Designing a nanobody against nicotinamidase

Target, nicotinamidase: MSTSTHPIDTPTHRALLIVDVQPTFCEGGSLPVAGGNDVAHAVASFASLHRDHYDTLVTTQDWHVDPGDHFSDEPDFVDSWPPHGVAGTEEAELHPALSELYPEVTVKKGMHAAAYSGFEAVDGDDRPLAAILREYEITDVDVVGLAESHCVKATALDAVREGLTVRVLTDLTAPVTPEQGEAARAELAAAGVQLIPSSQVAQEPSGQVPGGAPGKSSGKTVREGAGEG

Starting nanobody binder (both chains are numbered sequentially): QVQLQESGGGLVQAGGSLRLSCAASGSDSIFNIMGWYRQAPGKLRELVAAIDVRGIIKYADSVKGRFTISRDNAKNTVYLQMNSLKAEDTAVYYCNAIVGFMDDRIDYWGQGTQVTVSS

Computed backbone of the complex, before any changes:
Amino acid sequence: MSTSTHPIDTPTHRALLIVDVQPTFCEGGSLPVAGGNDVAHAVASFASLHRDHYDTLVTTQDWHVDPGDHFSDEPDFVDSWPPHGVAGTEEAELHPALSELYPEVTVKKGMHAAAYSGFEAVDGDDRPLAAILREYEITDVDVVGLAESHCVKATALDAVREGLTVRVLTDLTAPVTPEQGEAARAELAAAGVQLIPSSQVAQEPSGQVPGGAPGKSSGKTVREGAGEG
Amino acid sequence: QVQLQESGGGLVQAGGSLRLSCAASGSDSIFNIMGWYRQAPGKLRELVAAIDVRGIIKYADSVKGRFTISRDNAKNTVYLQMNSLKAEDTAVYYCNAIVGFMDDRIDYWGQGTQVTVSS
Repeated sequence: MSTSTHPIDTPTHRALLIVDVQPTFCEGGSLPVAGGNDVAHAVASFASLHRDHYDTLVTTQDWHVDPGDHFSDEPDFVDSWPPHGVAGTEEAELHPALSELYPEVTVKKGMHAAAYSGFEAVDGDDRPLAAILREYEITDVDVVGLAESHCVKATALDAVREGLTVRVLTDLTAPVTPEQGEAARAELAAAGVQLIPSSQVAQEPSGQVPGGAPGKSSGKTVREGAGEG
Repeated sequence: QVQLQESGGGLVQAGGSLRLSCAASGSDSIFNIMGWYRQAPGKLRELVAAIDVRGIIKYADSVKGRFTISRDNAKNTVYLQMNSLKAEDTAVYYCNAIVGFMDDRIDYWGQGTQVTVSS
């Protein structure tokens, strides 16, 4: 048996993982992150403009069905807090800015226990995110959403453990605090996650065949389709 | 860096009133919880009142009905209206502000303001 199994010309299949972009984690929500509403709008714009860069759009949501012992109507703010991300509430839905995206995959987590990573999430058929990504033959993921220091970090690290090539689009995230964000970025970089601005994705060719397939782009076509610049 | 600045302490006769203020500065983070603790000499610091970003409130039993906490989120400021003061309320009062989730929270503390209730 050869020990050198190099995948030659394996196509890149990329998903965008939109993590926990919910009103719960934005200004006005129950666990707000500063800049959360701006991230929601920036993610919506980015995903709409660059849909062709991705084979699959995936959203994750915190979705608490059984609130557990840490939720209380009379919290002590030490061991118990007010309910947040409760299934069926408006704040637990995807942020309204995402209402026109129509992602191919929606997964939910935290139904009966706390969960940070999108890889703890399942779809409506109880399929785990990792299995869904394997069905789509995903090799690469770009990760965005809330919060950079928590659920985004945990999702990106789990994606590395699944053997995916991982980028976090740093301008499409926000941390709970700047200090926790710096620590999360250091941890992500140490794990081999690329930390890039979304503008780098915008500069990448969409729809190109991986591996530099021979293509002639030197001529204009006979049709009127001039490239917009 | 976060700075919490208390004001409004002082000397007051029993039955009187004081209003404490605490303004937080130096952070773009959202303070999910703001509140007041107090510490009398020889005693442990104890919660007086806390209020979250949506206005959910906890009071210590010893101050219910006499103290009122409020906050102004636009100014990152928390207030404590203290009425019907008793000698037992004499303590240093500390402002507290919390960023983050329960187990990953970061607590910030003011330097404290003295409240002295004379009988």

All structures and binding effects described here are computed predictions, and none has been measured.

The first trial changes binder aspartate 103 to tyrosine, at a CDR3 position with no steady target contact. Is this bad news for predicted binding? No, neither good nor bad. Tyrosine also finds no lasting partner, which probably explains the indifference. The starting design remains the baseline.

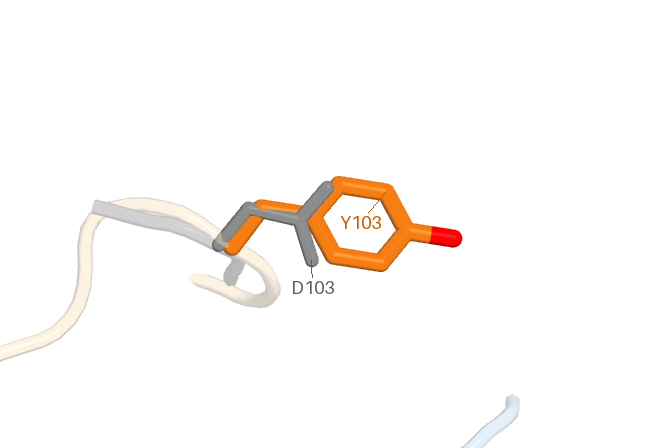
Aspartate 103 to tyrosine, with the old side chain gray and the new one orange; target residues, blue in these close-ups, are too distant to appear. In every panel, a dashed line is a polar contact in that particular model; the text counts only contacts that most of the models share.

Binder Arg105, in CDR3, only grazes target Phe77. After changing arginine 105 to lysine, is the binder predicted to hold on as well as before? Yes, and even better. Lysine rests against target Trp81, while binder Ile98 gains contact with that ring and binder Met102 with target Ser80. The slimmer side chain may let the loop settle closer while keeping its charge. This variant becomes the baseline.

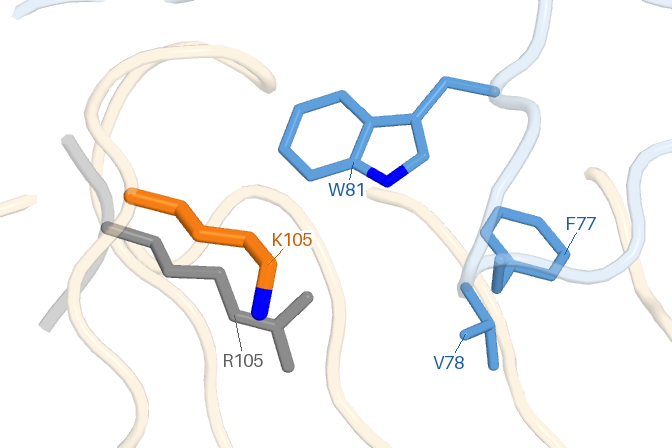
Arginine 105 to lysine, with target Phe77, Val78 and Trp81.

In CDR2, binder Ile56 lies against target Pro75 and Pro82. Is isoleucine 56 to methionine worth pursuing? Not for predicted binding, which stays about the same. Methionine covers the same prolines, suggesting that either nonpolar chain serves. Binder Arg54 trades a hydrogen bond to the backbone of target Pro83 for contact with target Gly29 and a salt bridge to target Glu91. The baseline stays.

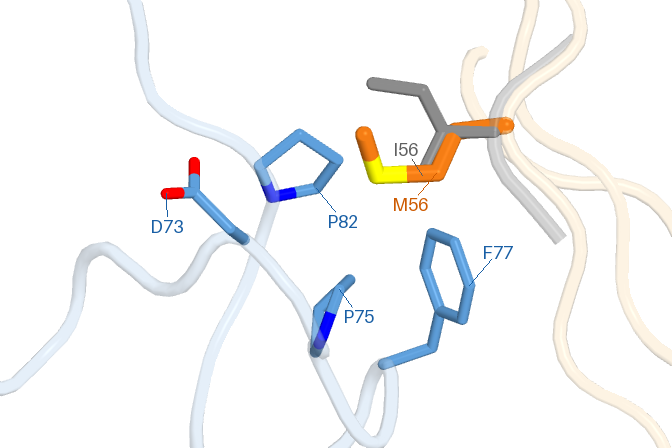
Isoleucine 56 to methionine, with target Pro75, Phe77 and Pro82.

Binder Ile106, in CDR3, just brushes target Thr177 and Gln180. Does isoleucine 106 to arginine affect how the binder binds? It seems to: predicted binding weakens. Arginine makes fuller contact with target Gln180, but binder Met102 loses target Ser80. The long, charged chain may disturb the loop, and the edit is dropped.

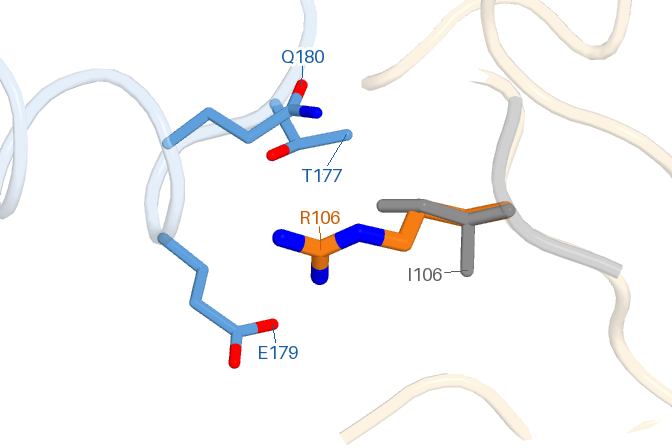
Isoleucine 106 to arginine, with target Thr177, Glu179 and Gln180.

Binder Met102, also in CDR3, nestles against target His70, Asp79, Ser80 and Trp81. Does methionine 102 to arginine leave predicted binding unchanged? No, it goes down. Arginine keeps only Trp81. Binder Ile98 loses that ring, and binder Phe101 moves onto it from target His150 and Val176. A bulky, charged tip probably fits poorly here, so methionine stays.

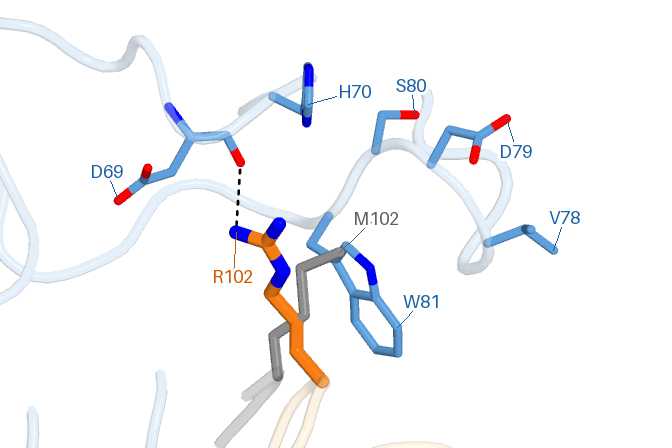
Methionine 102 to arginine, with target His70, Asp79, Ser80 and Trp81.

The next trial changes binder isoleucine 106 to asparagine, replacing the residue that skims target Thr177 and Gln180. Is that bad news for binding? Yes, according to the prediction. Asparagine touches the same residues just as lightly, so the contacts do not explain the loss. The baseline keeps isoleucine.

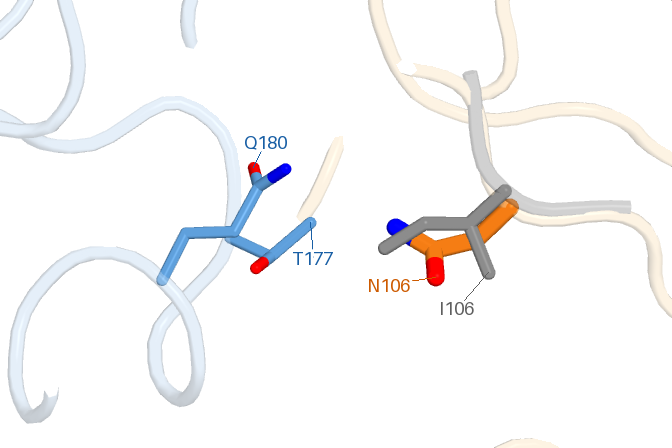
Isoleucine 106 to asparagine, with target Thr177 and Gln180.

Binder Asp52, in CDR2, sits against target Phe77. Does the aspartate 52 to glutamate variant grip the target as well as the baseline? No, it is predicted to hold on less well. Glutamate still meets Phe77, but binder Phe101 shifts from target His150 and Val176 to Trp81 and His84, and binder Met102 loses target Ser80. With the charge unchanged, the extra length is the likely problem. Aspartate stays.

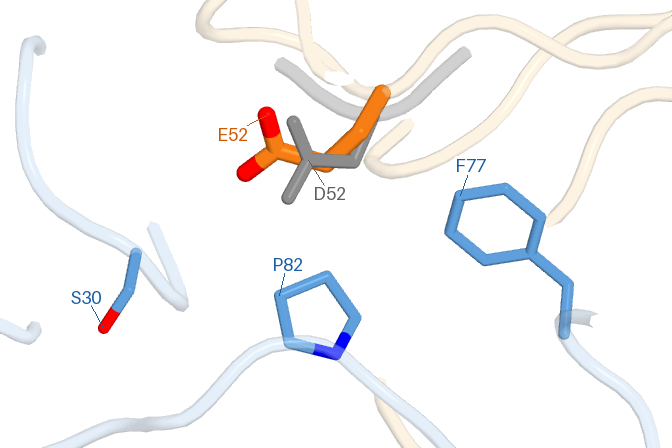
Aspartate 52 to glutamate, with target Ser30, Phe77 and Pro82.

Binder Lys58, in CDR2, also leans on target Phe77. Is lysine 58 to leucine worth pursuing? No, it is predicted to bind worse. Leucine contacts target Glu74 and Pro75 instead. Lysine may suit this spot because its long stem reaches the ring while its positive tip complements an acidic target loop. The edit is set aside.

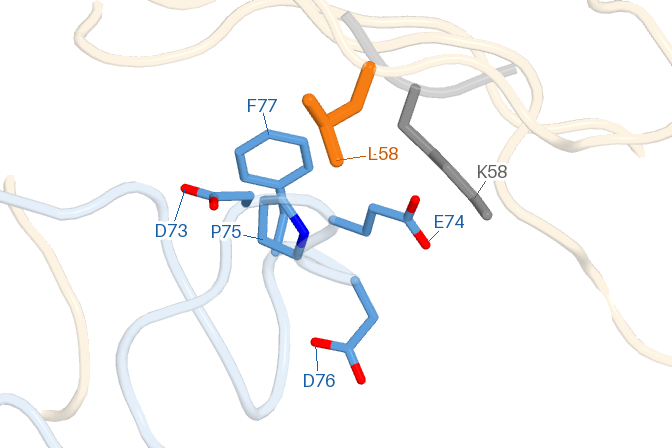
Lysine 58 to leucine, with target Glu74, Pro75, Asp76 and Phe77.

In CDR1, binder Ser29 forms a hydrogen bond to the backbone of target Val176. Does serine 29 to asparagine affect predicted binding? It doesn't appear to. Asparagine loses the bond and only brushes target Val176, Thr177 and Pro178. That bond may be worth little, as is common where water can substitute. The baseline keeps serine.

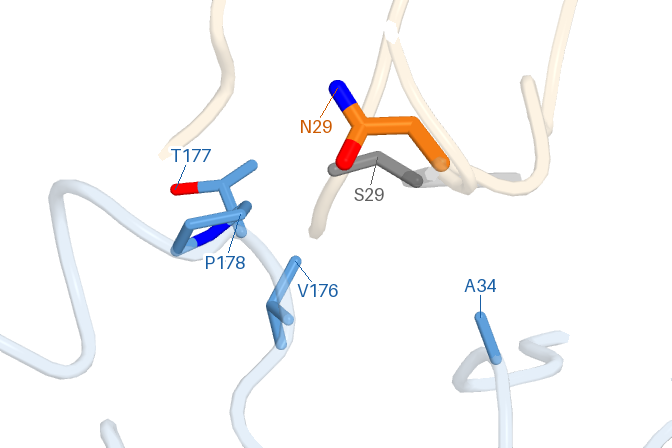
Serine 29 to asparagine, with target Val176, Thr177 and Pro178.

Binder Ile30, in CDR1, covers target Pro32, Val33 and Ala34. Does isoleucine 30 to proline leave predicted binding unchanged? No, it falls sharply. The binder can no longer be placed reliably on the target, so no new contacts can be described. Proline restricts the backbone and has less nonpolar reach, and either could spoil the fit to this patch. Isoleucine stays.

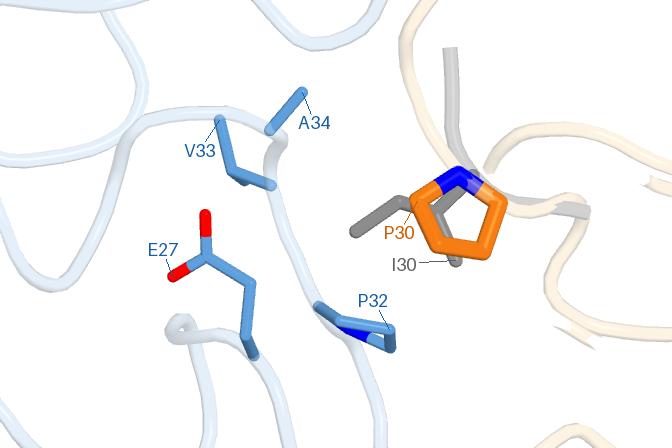
Isoleucine 30 to proline, with target Pro32, Val33 and Ala34.

Binder Met102 spans target His70, Asp79, Ser80 and Trp81. Is methionine 102 to histidine bad news for binding? Yes, the prediction is worse. Histidine touches Trp81 and hydrogen-bonds to it, but loses the other partners. Binder Phe101 and Asp104 both lose their contact with target His150. A rigid, polar ring seems a poor substitute for a flexible, nonpolar chain, and the baseline stands.

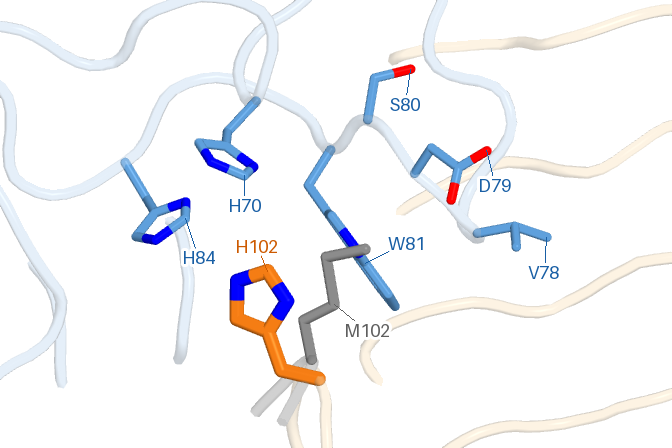
Methionine 102 to histidine, with target His70, Ser80, Trp81 and His84.

Binder Asn32, in CDR1, makes only glancing contact with target Leu31, Pro32 and Trp81. Does the asparagine 32 to phenylalanine variant hold on as well as before? No, its predicted hold is weaker. The new ring presses against Leu31 and Trp81, but binder Ile98 loses Trp81, and binder Met102 loses target His70 and Ser80. The added bulk may crowd out CDR3, so asparagine stays.

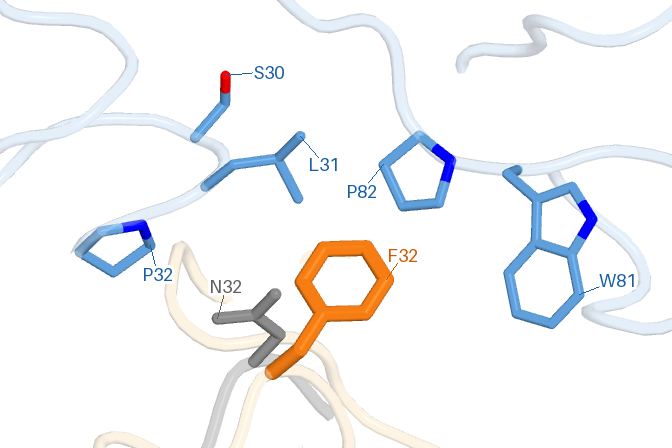
Asparagine 32 to phenylalanine, with target Leu31, Pro32 and Trp81.

Binder Ile106 lies at the fringe of target Thr177 and Gln180. Is isoleucine 106 to tyrosine worth pursuing? No, predicted binding is worse, and the edit is dropped. Tyrosine makes no steady target contact. Since arginine, asparagine and tyrosine all lose ground despite isoleucine's faint contacts, its branched, nonpolar chain may mainly support the shape of CDR3.

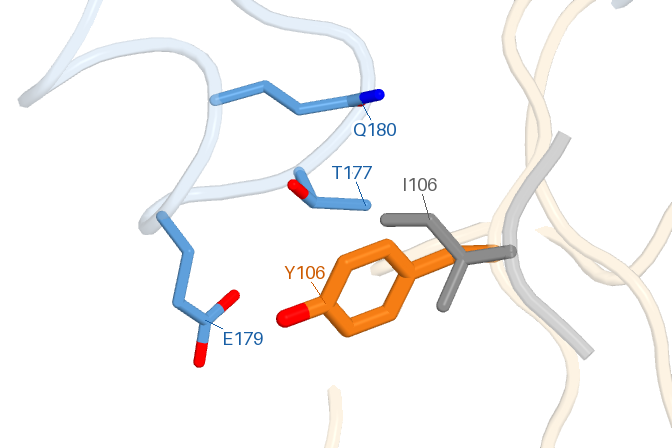
Isoleucine 106 to tyrosine, with target Thr177, Glu179 and Gln180.

Binder Phe101, in CDR3, sits among target Phe25, Leu31, Tyr116, His150 and Val176. Does phenylalanine 101 to serine affect binding? It doesn't appear to in the prediction. Serine retains only Leu31, while binder Arg54 again swaps its bond to target Pro83 for target Gly29 and Glu91. The contacts do not readily explain why losing the ring costs so little. The baseline keeps phenylalanine.

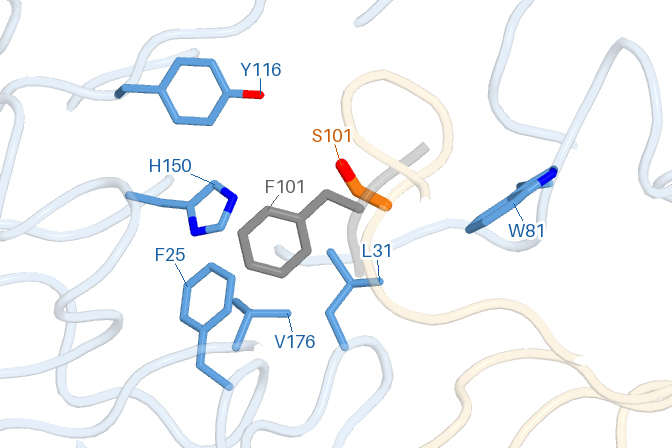
Phenylalanine 101 to serine, with target Phe25, Leu31, Tyr116, His150 and Val176.

Another trial changes binder methionine 102 to tyrosine, replacing the chain that meets target His70, Asp79, Ser80 and Trp81. Is predicted binding unchanged? No, it drops. Tyrosine keeps Trp81 and hydrogen-bonds to target His84, but binder Lys58 loses target Phe77. As with arginine and histidine, binder Ile98 leaves target Trp81 and binder Phe101 leaves target His150, suggesting that bulky or rigid polar groups here unsettle their neighbors. Methionine stays.

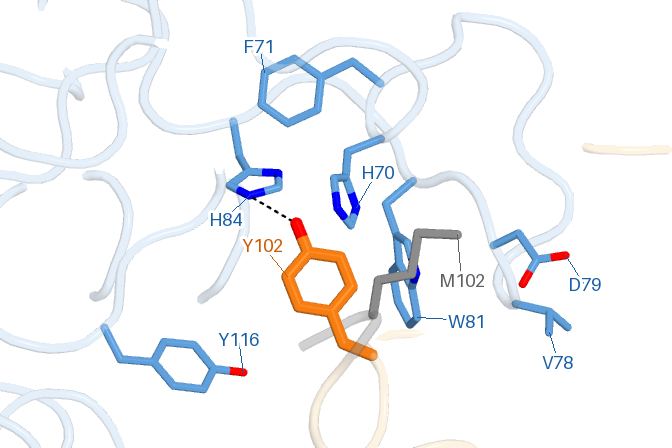
Methionine 102 to tyrosine, with target His70, Asp79, Trp81 and His84.

Binder Gly100, in CDR3, is in faint contact with target Leu31, Trp81 and Val176. Is glycine 100 to glutamine bad news for predicted binding? No, it is good news, and this variant becomes the baseline. Glutamine lies against Leu31, binder Phe101 moves from there to target Val33, and binder Met102 leaves target His70. The new side chain probably fills spare room and may steady the loop. Binder Arg54 also bridges to target Glu91, but it did so in trials that brought no gain.

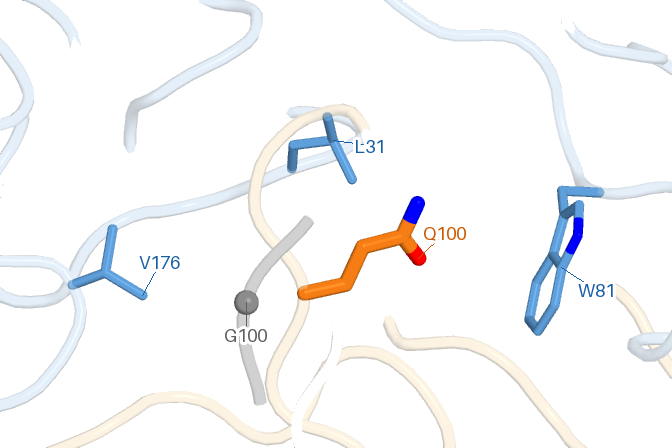
Glycine 100 to glutamine, with target Leu31, Trp81 and Val176.

Binder Ser29 still hydrogen-bonds to the backbone of target Val176. Does the serine 29 to threonine variant hold on as well as the baseline? Yes, about as well, by prediction. Despite keeping a hydroxyl, threonine loses the bond and merely skims target Val176, Thr177 and Pro178. As with asparagine, the bond appears dispensable. The baseline stays.

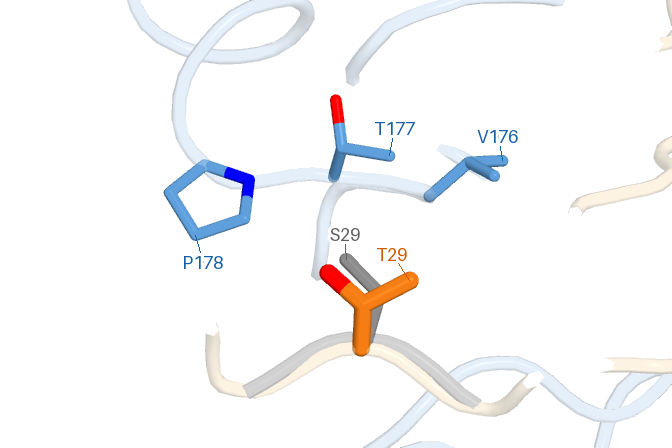
Serine 29 to threonine, with target Val176, Thr177 and Pro178.

The best design overall combines arginine 105 to lysine with glycine 100 to glutamine. It is predicted to bind far better than the start, and its interface is modelled with confidence.

Final binder: QVQLQESGGGLVQAGGSLRLSCAASGSDSIFNIMGWYRQAPGKLRELVAAIDVRGIIKYADSVKGRFTISRDNAKNTVYLQMNSLKAEDTAVYYCNAIVQFMDDKIDYWGQGTQVTVSS

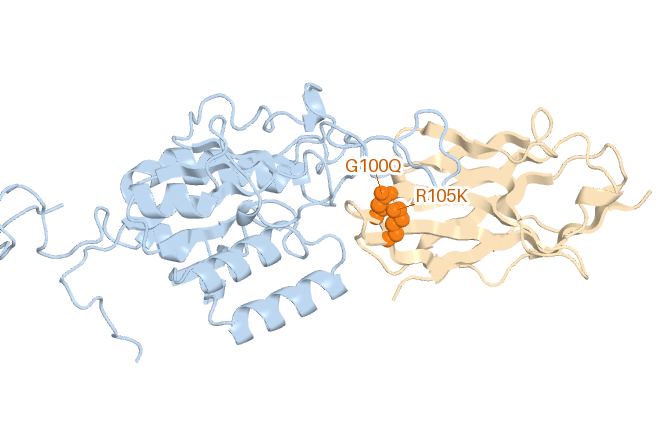
The final complex, with the target pale blue, the binder pale orange and the changed side chains, Gln100 and Lys105, as orange spheres.

The predictions favor a binder that covers this target's aromatic and nonpolar loop residues with well-sized side chains. Binder Ile30 supplies nonpolar bulk for target Pro32, Val33 and Ala34. Target Phe77 is met by binder Ile33, Ala50, a short Asp52 and a long, positive Lys58. Target Trp81 is met by binder Ile33 and Lys105, where lysine is preferred to arginine, and target Leu31 by glutamine rather than glycine at binder position 100.

Flexible, nonpolar methionine is favored at binder position 102, although its partners shift in the final model to target Phe25, Asp62, Tyr116 and Cys151. Nearby, binder Asp103 hydrogen-bonds to target Tyr116, and binder Asp104 to target His150 and Gln180. Binder positions 29, 56, 101 and 103 tolerate the replacements tried, though the last three were tested only before Gln100 was added.

Above all, the predictions argue against proline at binder position 30. They also disfavor phenylalanine at 32, glutamate at 52, leucine at 58, bulky or rigid polar groups at 102, and replacing Ile106 with a polar or aromatic residue. They reward a new contact mainly when the rest of the interface stays well seated.